Biochemist: The target is a VanZ-like domain-containing protein from unclassified Candidatus Omnitrophota: MKKFLKYWAPLYLYAGIIFYISSIPEPLPQISIPYFDKFLHVIEYAVFGILAARAFKNSPLEVLRRNFKILAVLAAVAYGTSDELHQLFVSCRSYDTFDVIADLIGGTIGALYYGRYYPL

The starting minibinder is: MRRITQLIRLYIHYAALKIVIEEMEEDVKGNPKAREELRKDRKIVEHILKILETQIIIEIRKLSQ

Predicted starting complex, target first:
């Protein structure tokens, strides 16, 4: 319980924050700053990637610990893709491949940042 | 209103980043080089958070007019 609370609960909580923010209907169609939403995705999934890498690195299973970086990237892409699919059910929202690419970039940055200080 | 929402979203994510870096600093106490690098990163994030906080306050004051 204590290990789950320390390593996995923050990951799930942050995933919930991502889901909540993505559930908010898109504001009125307005000219937005180009790539600002992509930057938000990069930062958002960089934090997710760090949290996922941390959770995998500190897991009880050696396979997860040994592969923590790639697993964190896969988790970020999987969660980001599922969140984009969820947006198909949100009014006036659509699937955006560039958001998934930003999520991949962010998750990779996060996993590599964590791994810099925690080599195998 | 949209600007303030974007600022709040950024603030939330950078605040989470600060917290995560703080946890990493605790985890590497025995490695002074890594700890110092993380501390420098945390200070940058703290500076960004101060800028965002100021901008949010400015936008709130505009709503009062």
């Amino acid at each position: 319980m204590k290990k789950f609370l320390k390593y996995w609960a923050p990951l799930y909580l942050y995933a919930g924050i991502i889901f909540y923010i993505s559930s908010i209907p898109e504001p009125l169609p307005q000219i937005s700053i180009p790539y600002f939403d992509k930057f938000l995705h990069v930062i958002e999934y960089a934090v997710f990637g760090i949290l996922a890498a941390r959770a995998f690195k500190n897991s009880p299973l050696e396979v997860l610990r040994r592969n923590f970086k790639i697993l964190a990237v896969l988790a970020a892409v999987a969660y980001g893709t599922s969140d984009e699919l969820h947006q198909l059910f949100v009014s006036c929202r659509s699937y955006d491949t560039f958001d998934v690419i930003a999520d991949l970039i962010g998750g990779t940055i996060g996993a590599l940042y964590y791994g810099r200080y925690y080599p195998l | 209103m949209r600007r303030i929402t974007q600022l709040i979203r950024l603030y939330i994510h950078y605040a989470a980043l600060k917290i995560v870096i703080e946890e990493m600093e605790e985890d590497v106490k025995g490695n002074p080089k890594a700890r110092e690098e993380l501390r420098k990163d945390r200070k940058i994030v703290e500076h960004i958070l101060k800028i965002l906080e100021t901008q949010i306050i400015i936008e709130i004051r505009k709503l009062s007019q």

Structures, and whether a swap strengthens, weakens or maintains binding, are computed rather than measured.

How does the binder fare with His13 to Arg and Leu17 to Ile?

Structural biologist: It ranks lower. Arg13 forms a salt bridge with target Glu44 but gives up histidine's hydrogen bond to target Tyr14, and binder Ala16 loses that ring too. Ile17 still meets target Val47. The lost contacts may outweigh the new charge pair.

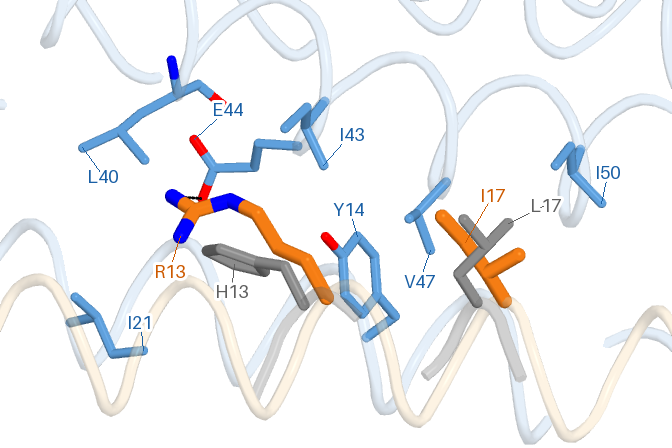
His13 to Arg and Leu17 to Ile, old side chains gray and new orange, with target Tyr14, Glu44 and Val47 in blue. These views use one predicted model apiece and draw its polar contacts as dashes; the text follows the consensus of the predictions, so the two can differ.

Biochemist: What about Gln6 to Val, His13 to Leu and Met24 to Gly?

Structural biologist: That candidate ranks lower and cannot be placed reliably. Leucine cannot hydrogen-bond to target Tyr14, while glycine removes the side chain that lay against target Tyr113, Tyr114 and Tyr117 and may loosen the helix.

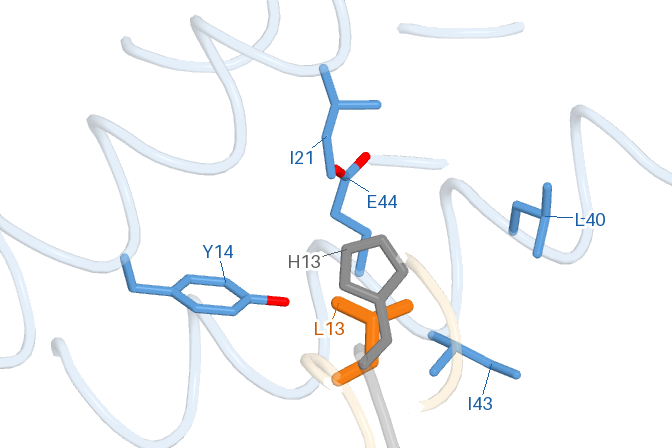
His13 to Leu, near target Tyr14 and Glu44.

Biochemist: And Ile12 to Asp with Leu38 to Tyr?

Structural biologist: The ranking barely moves, so neither is kept. Tyr38 rests on target Tyr113 and Tyr117 as leucine did, and Asp12 gives up only a glancing contact with target Ile17.

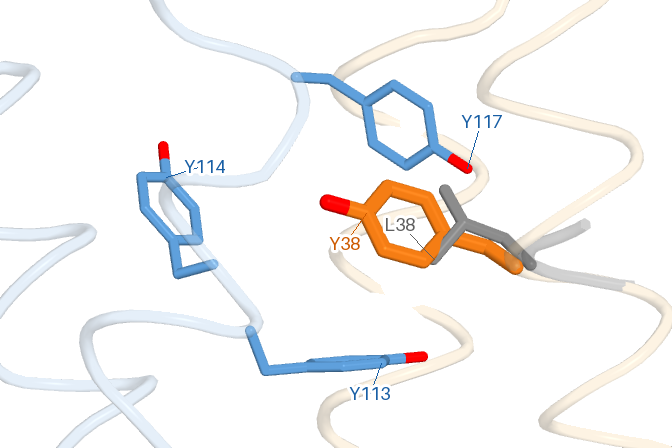
Leu38 to Tyr, beside target Tyr113 and Tyr117.

Biochemist: What comes of Ile12 to Arg, Tyr14 to Pro and Ala16 to Lys?

Structural biologist: It ranks far lower, with no dependable binding arrangement. Proline probably disrupts the first helix while removing a ring from target Ile43, and lysine may fit poorly where alanine met target Tyr14.

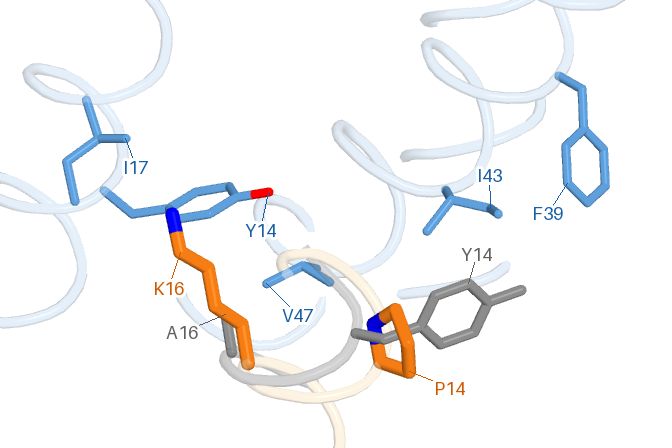
Ala16 to Lys and Tyr14 to Pro, with the target's Tyr14 and Ile43.

Biochemist: How about Asp27 to Ser and Ala34 to Asp?

Structural biologist: This ranks higher and becomes the running best. Ser27 hydrogen-bonds to target Tyr118, where aspartate simply rested. On the second helix, Asp34 keeps alanine's contact with target Tyr117 and adds a salt bridge to target Arg116. Either polar link could help, as could a new one between binder Arg2 and target Asp37.

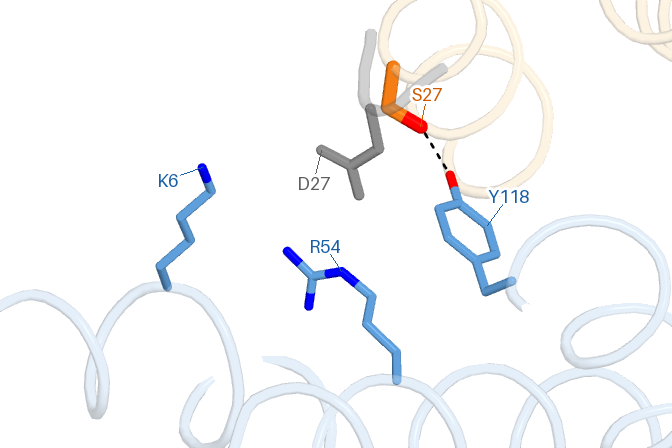
Asp27 to Ser, near target Lys6, Arg54 and Tyr118.

Biochemist: What do Leu10 to Trp and Val20 to Phe do?

Structural biologist: Together they rank lower. Trp10 reaches more of the target, adding Phe39 and Ile43, but Phe20 trades target Ile50 for Arg54, and binder Gln6 and Val28 lose their contacts. The bulky rings may keep the helix from settling.

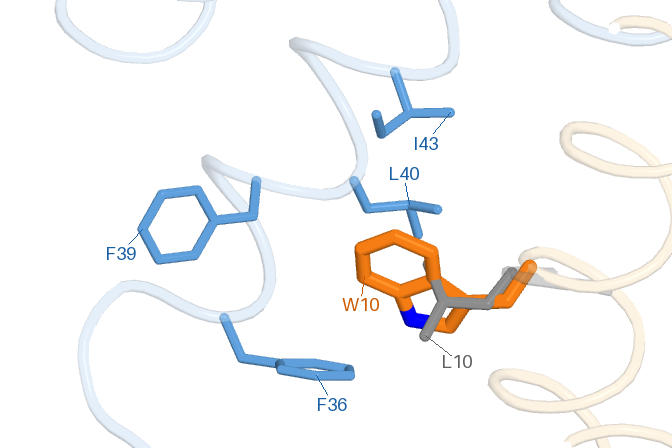
Leu10 to Trp, among target Phe36, Phe39, Leu40 and Ile43.

Biochemist: And Val20 to Leu with Ser27 to Asp?

Structural biologist: The pair ranks higher, and both carry forward. Leu20 meets target Ile50 and Leu51 as valine did, perhaps filling that nonpolar patch better, and leucine generally suits helices. Asp27 retains the hydrogen bond to target Tyr118 and also lies against it.

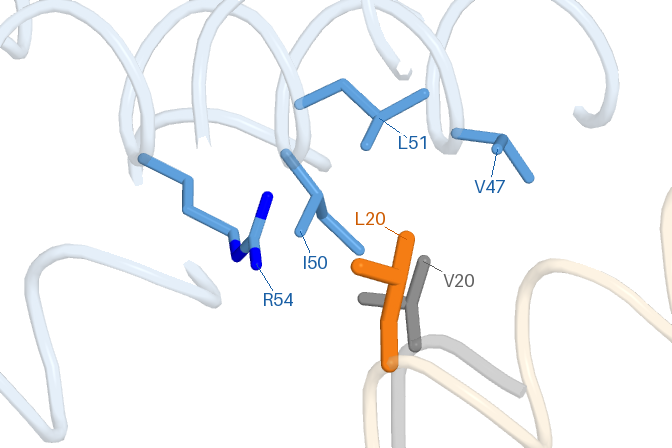
Val20 to Leu, facing target Ile50 and Leu51.

Biochemist: What about Gln6 to Met, His13 to Ser and Tyr14 to Phe?

Structural biologist: It ranks higher, giving a new running best. Met6 keeps target Phe36 and Leu40, and Phe14 keeps target Ile43, each presenting a less polar side chain to oily partners. Ser13 preserves the hydrogen bond to target Tyr14 while releasing target Ile43 and Glu44. The three contributions cannot be separated.

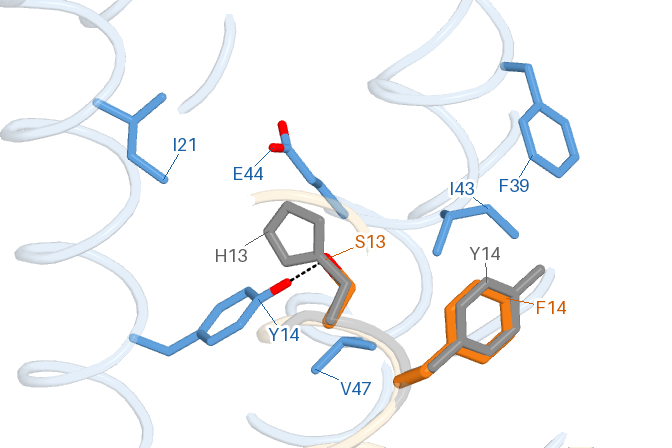
His13 to Ser and Tyr14 to Phe, with the target's Tyr14, Ile43 and Glu44.

Biochemist: How do Leu10 to Arg, Leu17 to Lys and Asp41 to Ile fare?

Structural biologist: They rank far lower, and the binder sits differently. Arg10 leaves target Phe36 and pairs with target Asp37 and Glu44, while Lys17 also binds that glutamate. Ile41 loses the hydrogen bond to target Tyr113 and meets target Val47 and Ile50. The new salt bridges apparently cannot replace the original fit.

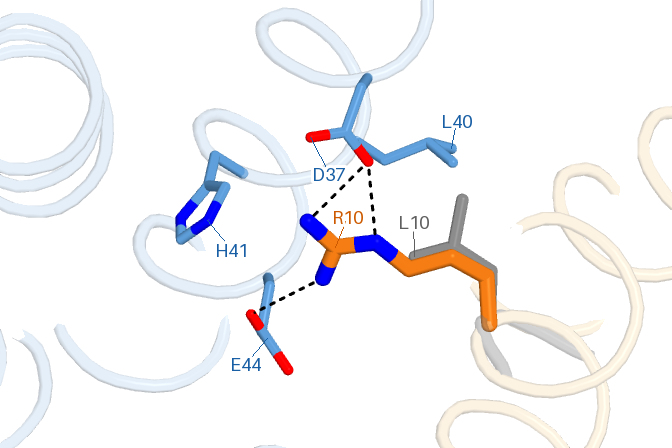
Leu10 to Arg near target Asp37, His41 and Glu44, with the old binder overlaid on the new pose.

Biochemist: What follows from Ser13 to His, Leu20 to Val and Asp34 to Phe?

Structural biologist: This candidate ranks far lower, though the contacts hardly explain why. His13 still bonds to target Tyr14, Val20 touches target Ile50 and Leu51, and Phe34 stays on target Tyr117. A looser fit from the shorter valine is one possibility.

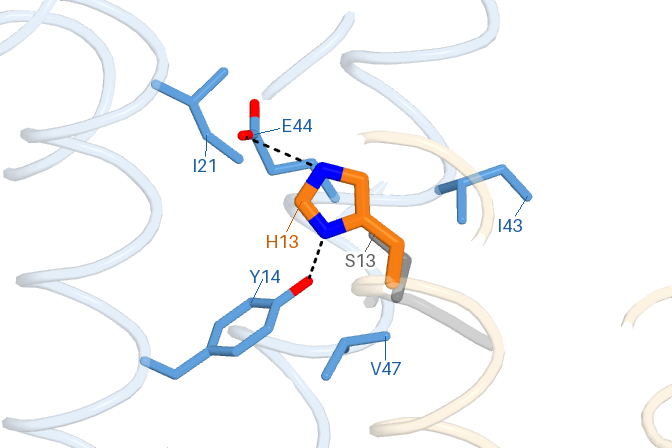
Ser13 to His, beside target Tyr14 and Glu44.

Biochemist: And Arg9 to Ile, Ala16 to Ile and Asp27 to Tyr?

Structural biologist: Far lower than the running best. Ile9 keeps target Ile21 but loses arginine's salt bridges to target Asp37 and Glu44, and Tyr27 drops the hydrogen bond to target Tyr118. Ile16 adds target Val47, seemingly too little to offset those polar losses.

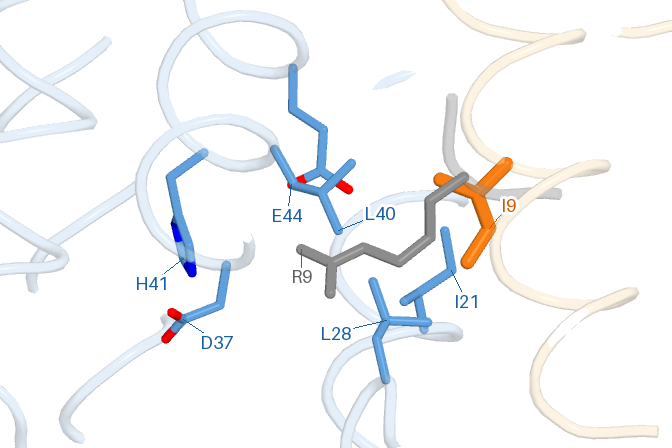
Arg9 to Ile, near target Ile21, Asp37 and Glu44.

Biochemist: What about Arg2 to His and Ile58 to Lys?

Structural biologist: The rank is essentially unchanged, and the running best stands. Arg2, in a loop, only grazed target Gln30, and neither new residue holds a lasting contact.

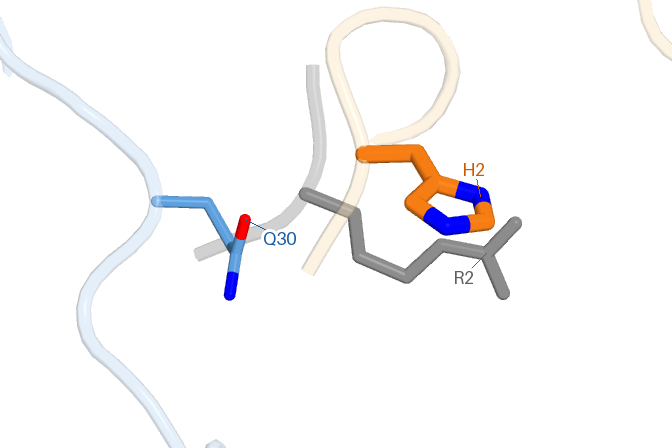
Arg2 to His, with target Gln30.

Biochemist: Glu22 to Ile and Lys40 to Arg?

Structural biologist: About level, so they are not adopted. Neither helical position engages the target before or after.

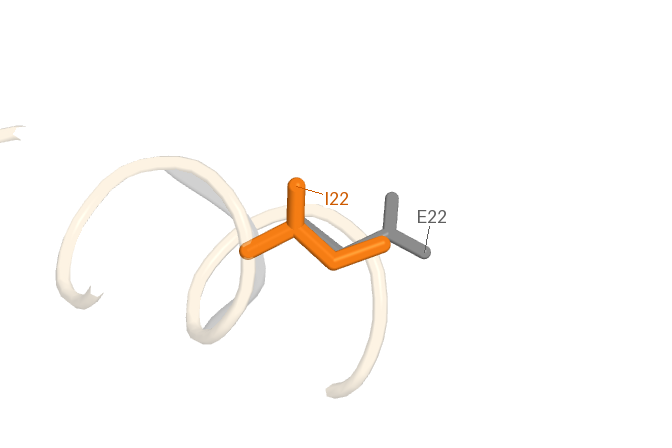
Glu22 to Ile, with no target residue close enough to show.

Biochemist: And Lys43 to Glu with Glu53 to Ala?

Structural biologist: It ranks much the same and is set aside. Both sit on the second helix without stable target contacts, which probably explains why changing their charges matters little.

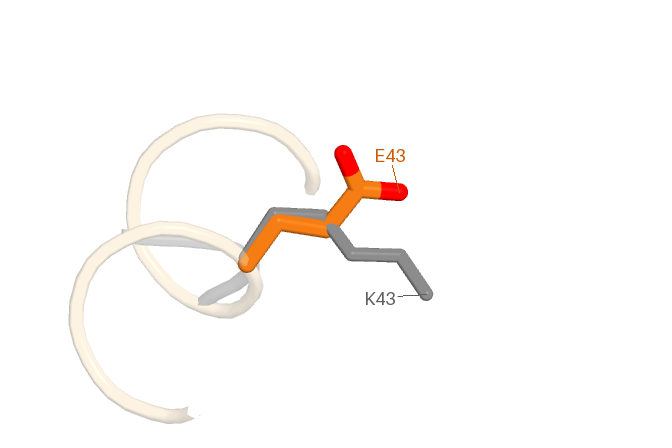
Lys43 to Glu, with no target residue nearby.

Biochemist: How about Leu10 to Phe, Ile19 to Trp and Arg35 to Leu?

Structural biologist: Roughly a tie, leaving the running best in place. Phe10 adds target Phe39, Trp19 newly reaches target Pro10 and Arg54, and position 35 stays unengaged. Binder Arg9 now lies near target Arg93, and their repulsion might cancel the extra packing.

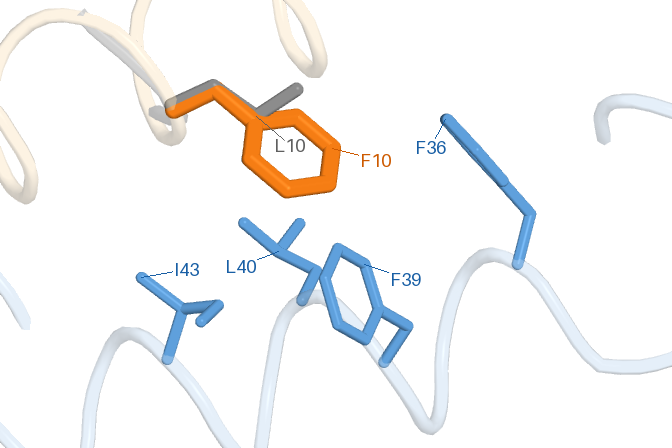
Leu10 to Phe, against target Phe36, Phe39 and Leu40.

Biochemist: What do Arg2 to His, Ala16 to Met and Leu17 to Tyr give?

Structural biologist: A similar rank, so none carries forward. Met16 extends from target Tyr14 to Val47 and Leu51, and Tyr17 hydrogen-bonds to target Tyr113. His2 remains peripheral, and binder Leu10 loses target Phe36. Added contacts need not improve predicted binding.

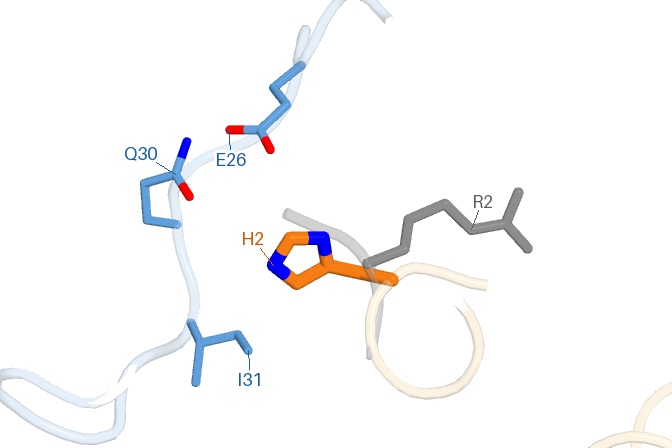
Arg2 to His, near target Glu26, Gln30 and Ile31.

Biochemist: And Thr5 to Ile with Leu20 to Val?

Structural biologist: That ranks far lower. Ile5 gains target Ile24, but Val20 loses target Leu51, and binder Leu10 slips off target Phe36. Both candidates that restore valine fall steeply, which suggests leucine matters here, although that swap never appears alone.

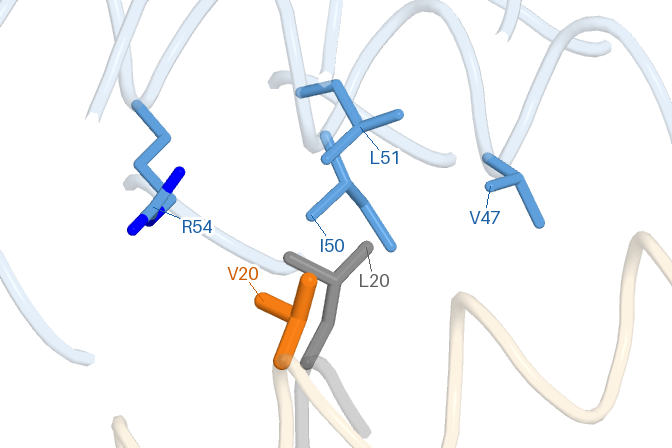
Leu20 to Val, facing target Ile50 and Leu51.

Biochemist: What about Ile12 to Met and Leu38 to Ala?

Structural biologist: It ranks lower. Met12 keeps target Ile17, but Ala38 no longer reaches target Tyr113. Target Tyr117 also loses its contact with binder Met24 and its hydrogen bond to binder Glu37. Alanine is probably too small to support this aromatic cluster.

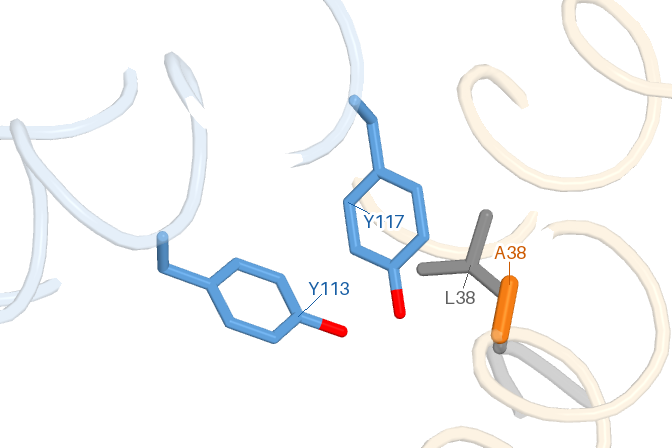
Leu38 to Ala, beside target Tyr113 and Tyr117.

Biochemist: Which design is best overall?

Structural biologist: The one carrying Gln6 to Met, His13 to Ser, Tyr14 to Phe, Val20 to Leu and Ala34 to Asp. It ranks far higher than the start, with a confidently predicted interface: MRRITMLIRLYISFAALKILIEEMEEDVKGNPKDREELRKDRKIVEHILKILETQIIIEIRKLSQ

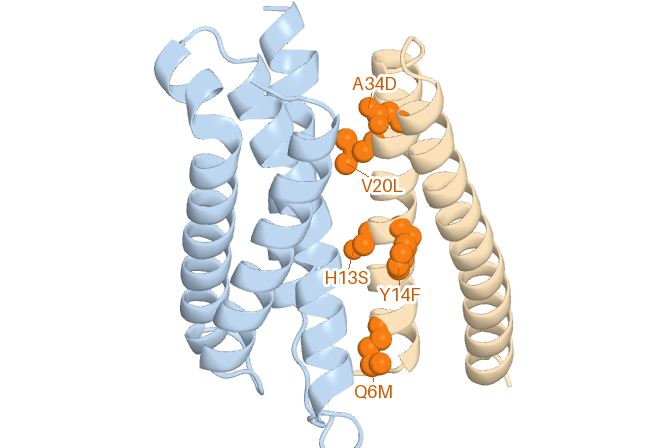
The final complex, target pale blue and binder pale orange, with side chains that differ from the start as orange spheres.

Biochemist: So what does this target want from a binder?

Structural biologist: The predictions favor a nonpolar stripe along the first helix: Met6 and Leu10 on target Phe36 and Leu40, Phe14 on target Ile43, and Leu20 on target Ile50 and Leu51. Binder Met24 and Leu38 supply sizeable hydrophobic side chains for target Tyr113 and Tyr117.

They also favor polar partners around that stripe. Arg9 pairs with target Asp37 and Glu44, Glu23 with target Arg54, and Glu37 with target Arg116. Binder Ser13, Asp27 and Asp41 hydrogen-bond to target Tyr14, Tyr118 and Tyr113, respectively.

Since the swaps come in groups, the cautions are inferences: avoid proline or glycine in the contacting helix, positive charges at binder positions 10 and 17, valine or phenylalanine at 20, alanine at 38, and stripping away those polar partners. Changes away from the interface make little predicted difference.